Mutating a nanobody against a helical face of a YlqD family protein

A helical surface that mixes greasy side chains, tyrosines and flexible charged groups poses a chemical problem: a binder has to cover the nonpolar parts without stranding the polar ones. The target here was a YlqD family protein from Bacillota, possibly a single domain of it, and the binder was a nanobody. All structures and binding effects below came from computation rather than experiment.

Target: MTLHNCSEIEAELEELRREIEVVTELSKKTIYENARIPVSQYEWSERNNSYLERHHKAMARVAELEILKRERQNKSMMLETFIKGIGTRPLIMEEFEDKLWAVAVETVKVMQDGRLMFRFKDGTEIEGSL

Starting nanobody: DVQLQESGGGSVQAGGSLTLSCTASGLISDNNANGWYRQAPGKERELIATIIDEDLIVYKDSVQGRFIITRDNTGDNTKSTVTLQMNRLKPEDTAVYYCNTKDFDTFRQTWGQGTRVTVSS

Co-folded model of the target and the binder:
Amino acid sequence: MTLHNCSEIEAELEELRREIEVVTELSKKTIYENARIPVSQYEWSERNNSYLERHHKAMARVAELEILKRERQNKSMMLETFIKGIGTRPLIMEEFEDKLWAVAVETVKVMQDGRLMFRFKDGTEIEGSL
Amino acid sequence: DVQLQESGGGSVQAGGSLTLSCTASGLISDNNANGWYRQAPGKERELIATIIDEDLIVYKDSVQGRFIITRDNTGDNTKSTVTLQMNRLKPEDTAVYYCNTKDFDTFRQTWGQGTRVTVSS
């Protein structure tokens, strides 16, 4: 069983890290240039406020994604333990439902192509493939 | 938070020297810019010297060759001192001098309260 978890989150995090690097370099360049060739206070303030806003927005999104990533990783680890625990032994339906509740999974859906969708009580969905 | 304390201001006659110090406490980042700004009466605040990432020192043309900015780290990351040595002072250098630090990891910017420098003819 392979659980598909965080690839889109990782891609967005990489783009945000690049954005933070770009904004940081622009801010440093603005400071360097202003020491040698001053710009008007309005232009300087607008540039610095723009960079601050871009940096703040990117950092806030990184923080949000890091939380989401950790939550998905925790759920994937609980599912991995659950899957190992059911092994190959026969289970009755009641026992299977009790084990799903222990890991906070509300439902498991089998898709037409054989993929599994695990829906958690908080609405989170994690897809697995064999 | 970072706290900045400037010291070293005062009055001197033209041609004299002063040394300004800015001590930052709570500063733990090496990815920063530390600068000195000044504001003369009736004028806008202007950047006069800065150290960016410890590799790049830039001076305003009117102070280049007279002012020297240096950073002295005390070997632990809780304090940093940035010094502005001002030589051959002119009456035009009369201003309130402000220390500034910008942390590029958090994008926080901190200003000191300012220290007055008066240069008499």

Numbering is sequential along each chain, with no antibody scheme, and all mutations were in the nanobody. Initially, its CDR2 lay across target Lys28, Ile31, Tyr32 and Ala35, while CDR3 covered a patch stretching from target Val23 and Thr24 to Tyr51, Leu52 and His55. Each design was built on and compared with the working design, the best so far.

Design 1 combined p.Ile52Tyr in CDR2 with p.Phe107Tyr in CDR3 and ranked far lower. Ile52 had packed against target Lys28, Ile31 and Tyr32, and Phe107 against Val23, Thr24, Ser27, Tyr51, Leu52 and His55. No reliable binding mode emerged. Extra bulk or hydroxyls may have fitted poorly, but neither mutation could be singled out.

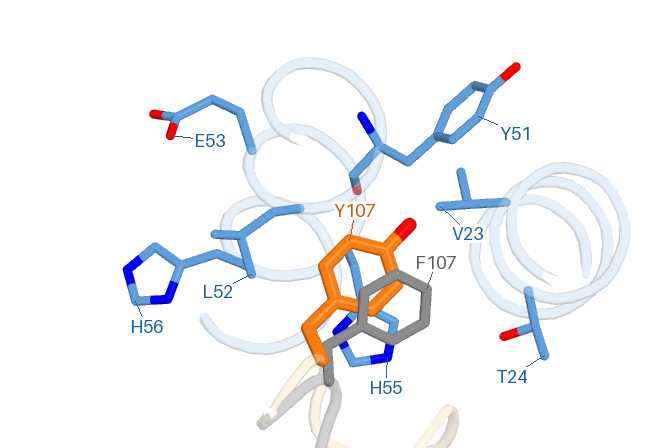
p.Phe107Tyr laid onto the earlier pose near target Val23, Tyr51 and His55, with the old side chain gray, the new one orange and target residues blue. Each close-up shows one of several predicted models, with close polar atoms joined by dashes; a bond that most other predictions lack is treated as absent in the text.

With p.Asp53Leu and p.Phe107His, predicted affinity decreased sharply in design 2. Leucine could not reproduce the salt bridge from CDR2 Asp53 to target Lys28, and histidine was more polar than the ring it replaced. The complex was too uncertain to show which mattered.

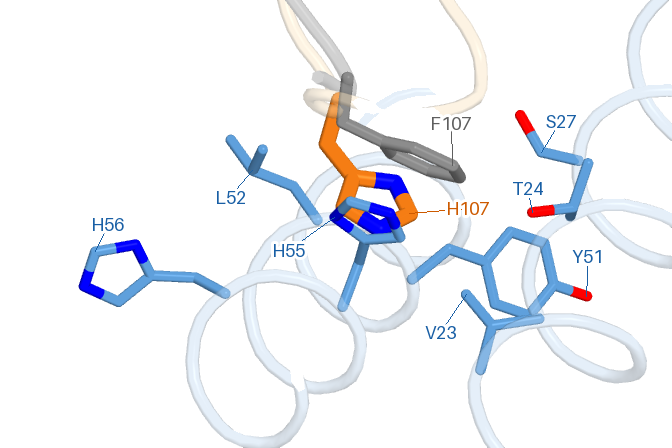
p.Phe107His laid onto the earlier pose near target Tyr51, Leu52 and His55.

Design 3, carrying p.Leu56Thr in CDR2 and p.Lys102Phe in CDR3, ranked higher. Thr56 still packed against target Tyr32. Lys102 had hydrogen-bonded to target Ser27, whereas Phe102 rested on Ile31 and Asn48, and framework Leu47 picked up target Asn34. Added nonpolar contact plausibly helped, though credit belonged to the pair. This became the working design.

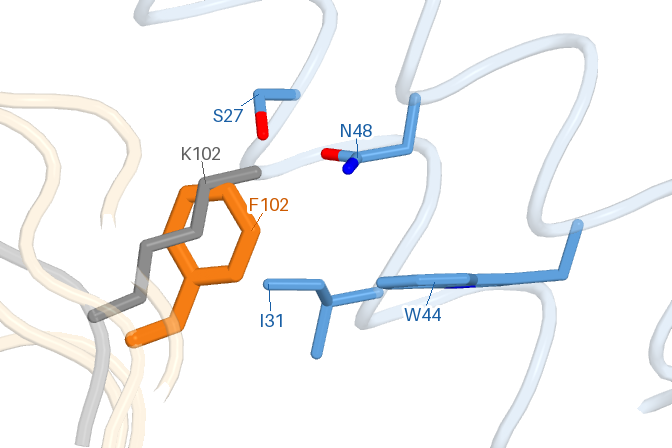
p.Lys102Phe with target Ser27, Ile31, Trp44 and Asn48.

Predicted affinity increased with p.Val58Gly in design 4. CDR2 Val58 had leaned on target Tyr32, Ala35 and Arg36, which glycine hardly reached. However, nanobody Thr50 now met target Ile31 and Ala35, and framework Lys60 met Ala35. Removing the side chain may have let its neighbors settle closer. Gly58 was carried forward.

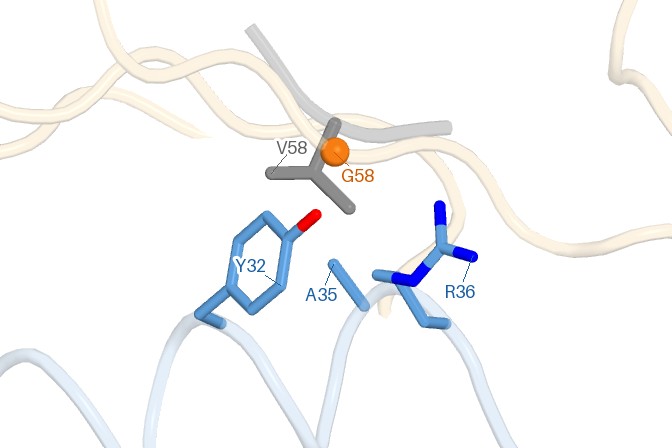
p.Val58Gly with target Tyr32, Ala35 and Arg36.

Design 5 introduced p.Asp30Ser in CDR1 and p.Asp103Asn in CDR3, leaving the ranking essentially unchanged. Neither position held a lasting target contact before or after. Nanobody Asn31 lost its hydrogen bond to target Lys28 at no evident net cost. The working design stayed as it was.

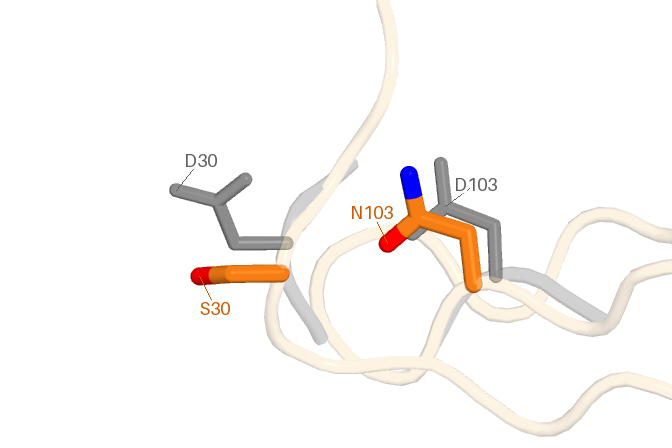
p.Asp30Ser and p.Asp103Asn, with no target residue close enough to draw.

The pairing of p.Tyr59Phe and p.Phe107Val in design 6 was computed to be strongly unfavorable. CDR2 Tyr59 had only grazed target Ala35 and Arg36, while Phe107 had spanned a broad patch. Valine's shorter reach was therefore the likelier cause, but no dependable pose was available to check.

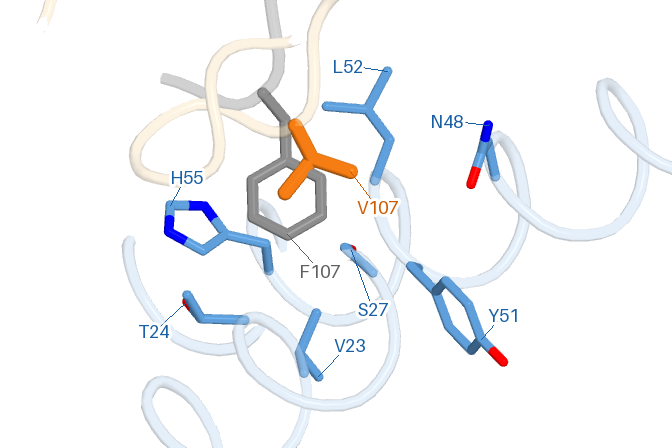
p.Phe107Val with target Val23, Tyr51, Leu52 and His55.

Design 7 made one mutation, p.Thr56Ser, and ranked lower. Threonine had packed on target Tyr32, but serine kept no steady contact. Nanobody Thr50 and Lys60 also let go of target Ala35, and Lys60 lost a hydrogen bond to the Asn34 backbone. One methyl group apparently helped seat this whole edge.

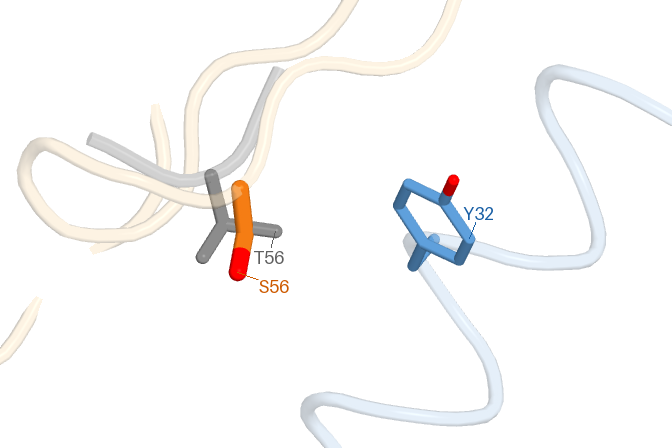
p.Thr56Ser beside target Tyr32.

In design 8, p.Ala33Trp and p.Phe104Tyr brought a large decrease in predicted affinity. CDR1 Ala33 had just brushed target Ile31, and CDR3 Phe104 had lain along Thr24, Ser27, Lys28 and Ile31. Both residues grew beside the same helix, so crowding was conceivable, although no trustworthy complex resulted.

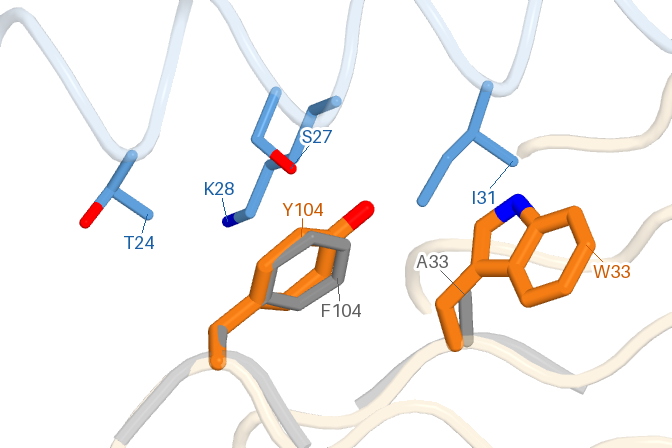
p.Phe104Tyr and p.Ala33Trp laid onto the earlier pose near target Thr24, Ser27, Lys28 and Ile31.

Design 9, with p.Ile52Glu and p.Thr56Asn, ranked much lower. Both original residues had packed on target Tyr32, with Ile52 also covering Lys28 and Ile31. Glutamate might seem a natural partner for that lysine, but polar groups probably suited this largely nonpolar spot badly. The pose was too uncertain to confirm that.

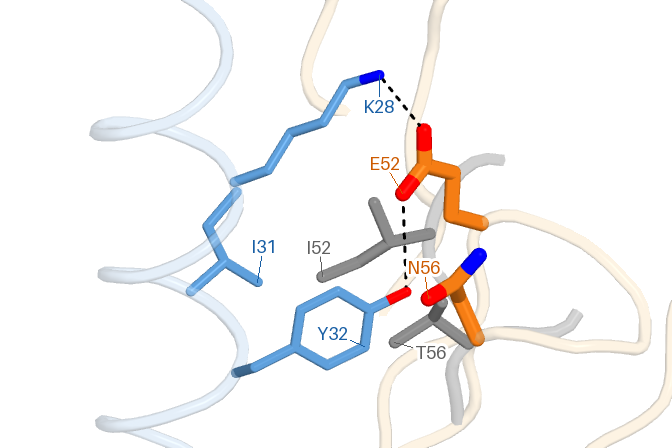
p.Ile52Glu and p.Thr56Asn with target Lys28, Ile31 and Tyr32.

Together, p.Tyr59Gly and p.Asp105Thr were computed to be roughly neutral in design 10. Before and after, position 59 only skimmed target Ala35 and Arg36, and CDR3 position 105 only skimmed His55. Even deleting a ring there seemed tolerable. Neither mutation was kept.

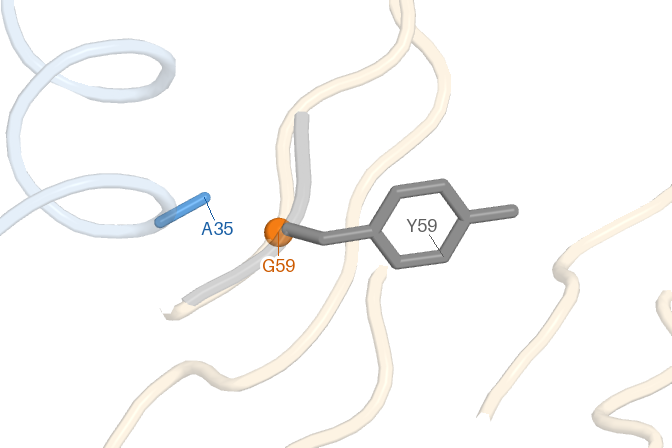
p.Tyr59Gly near target Ala35.

Predicted affinity decreased steeply for design 11, which joined p.Asp53Phe to p.Ile57Met in CDR2. Ile57 had scarcely touched target Tyr32, whereas Asp53 had paired with Lys28. No convincing pose was found. As in design 2, losing that salt bridge was a reasonable suspect, though again it was not isolated.

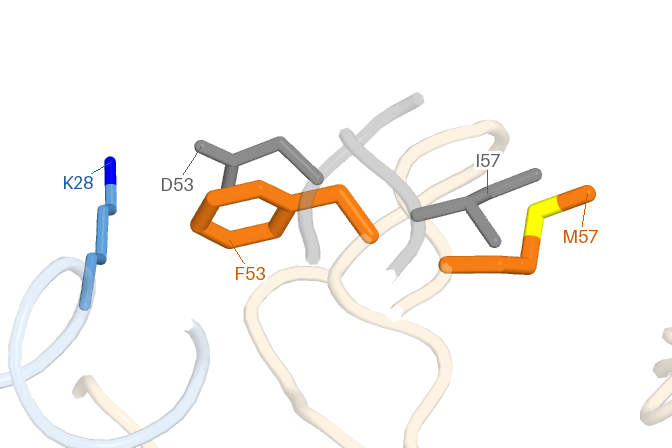
p.Asp53Phe and p.Ile57Met near target Lys28.

Design 12 paired p.Thr56Asn with p.Phe104Leu and ranked far lower. It gave up the threonine against target Tyr32 and the flat ring along Thr24, Ser27, Lys28 and Ile31. Either loss could have loosened the packing, and the modelled placement was too unreliable to separate them.

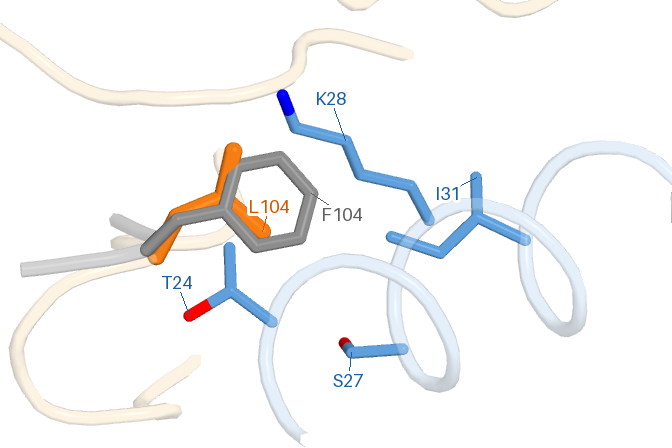
p.Phe104Leu with target Thr24, Ser27, Lys28 and Ile31.

Tested alone in design 13, p.Phe107Tyr was computed to be unfavorable. Tyrosine hydrogen-bonded to target Ser27 and kept Tyr51, Leu52 and His55, but lost Val23 and Thr24. Nanobody Phe102 gained target Trp44, while Asn31, Glu44 and Thr50 lost their contacts with target Lys28, Gln41 and Ala35, respectively. Accommodating the hydroxyl seemingly cost more than its bond returned.

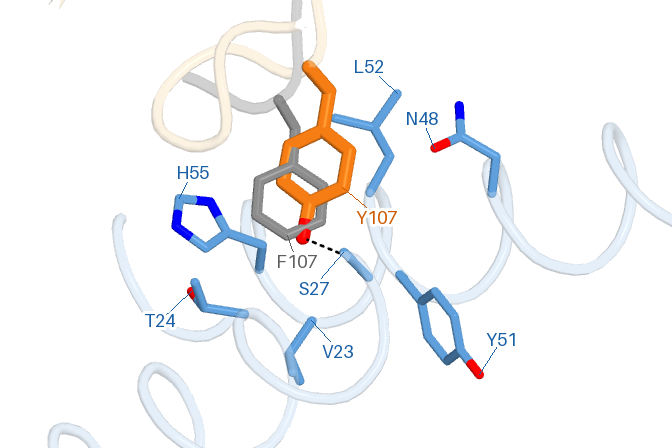
p.Phe107Tyr with target Val23, Thr24, Ser27, Tyr51 and His55.

For design 14, p.Ile52Val and p.Phe104Leu greatly decreased predicted affinity. Both original residues had packed on target Lys28 and Ile31, and both replacements were smaller, though still hydrophobic. With no credible pose to inspect, the inference was only that greasiness did not suffice without the matching shape.

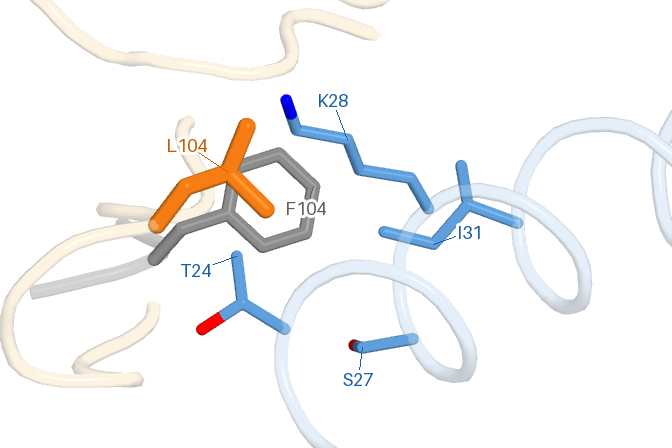
p.Phe104Leu near target Thr24, Ser27, Lys28 and Ile31.

Design 15 carried p.Phe102Asp and p.Phe107Gly and ranked about level with the working design. Asp102 hardly contacted target Ile31, and the broad packing of Phe107 disappeared. Instead, Gly107 and Phe104 made backbone hydrogen bonds with target His56 and His55, respectively, and Leu47 packed on Ile31. A different binding arrangement may have offset the loss of both rings. It was not adopted.

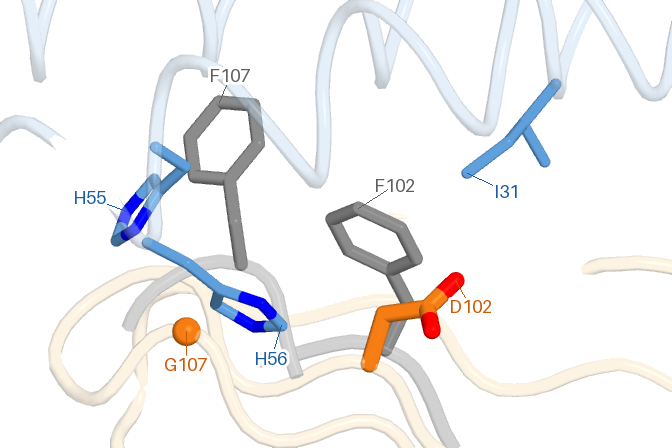
p.Phe107Gly and p.Phe102Asp, with the old binder laid onto the new pose, near target Ile31, His55 and His56.

The CDR1 mutations p.Asn32Ser and p.Asn34Asp in design 16 increased predicted affinity. Neither position steadily touched the target before or after. Nanobody Ala33, between them, gained packing on target Ile31, while Thr50 lost it. A change in loop shape was possible, but the contacts did not really explain the gain. This became the working design.

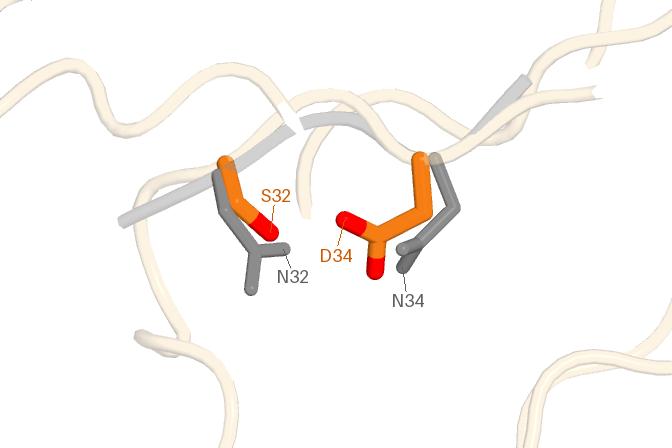
p.Asn32Ser and p.Asn34Asp, with no target residue near enough to draw.

Design 17 combined p.Thr56Arg with p.Phe107Leu and ranked lower. Arg56 kept target Tyr32 and formed a salt bridge with Glu25, but packed against the likewise positive Lys28, whose bridge to nanobody Asp53 vanished. Leu107 retained target Tyr51, Leu52 and His55 but lost Val23, Thr24 and Ser27. Nanobody Thr50 regained target Ile31 and Asp105 made a backbone hydrogen bond with His55, yet repulsion and thinner packing may have outweighed these gains.

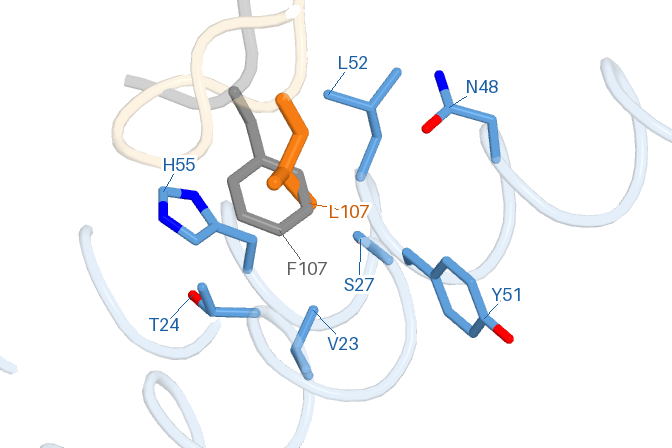
p.Phe107Leu with target Val23, Thr24, Tyr51, Leu52 and His55.

Design 16 was the best overall, ranking far higher than the start with a confidently predicted interface. It carried p.Asn32Ser, p.Asn34Asp, p.Leu56Thr, p.Val58Gly and p.Lys102Phe.

Final nanobody: DVQLQESGGGSVQAGGSLTLSCTASGLISDNSADGWYRQAPGKERELIATIIDEDTIGYKDSVQGRFIITRDNTGDNTKSTVTLQMNRLKPEDTAVYYCNTFDFDTFRQTWGQGTRVTVSS

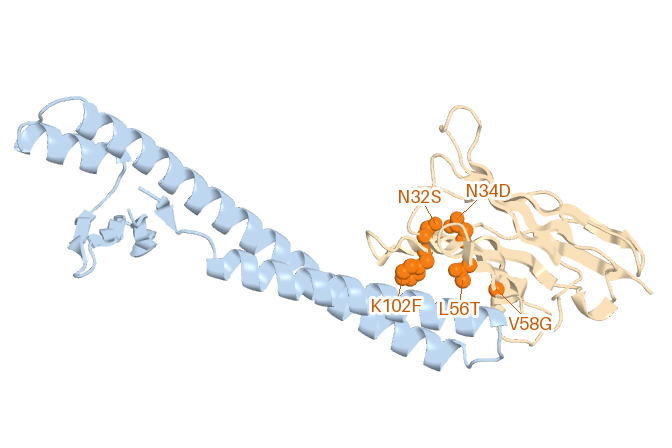
The whole final complex, with the target pale blue, the nanobody pale orange and side chains differing from the start as orange spheres.

For this target, the predictions favored close nonpolar cover of the helix from Thr24 to Tyr32, supplied by nanobody Ile52 and Phe104, with Asp53 countering target Lys28. Those three were only ever changed alongside other mutations, so their individual importance remained inferred. Single mutations favored threonine over serine at 56 against target Tyr32, glycine over valine at 58 near target Ala35, and phenylalanine over tyrosine at 107 on the Val23, Tyr51 and Leu52 patch. Phe102 against target Ile31 arrived in a favorable pair, although it and Phe107 could be replaced together when other contacts formed. Ser32 with Asp34 was favored without direct contact, and positions 30, 59, 103 and 105 looked tolerant. The predictions argued against resizing or adding polarity to residues 52 and 104, removing the acid at 53, placing positive charge beside target Lys28, and giving up broad packing for a single hydrogen bond.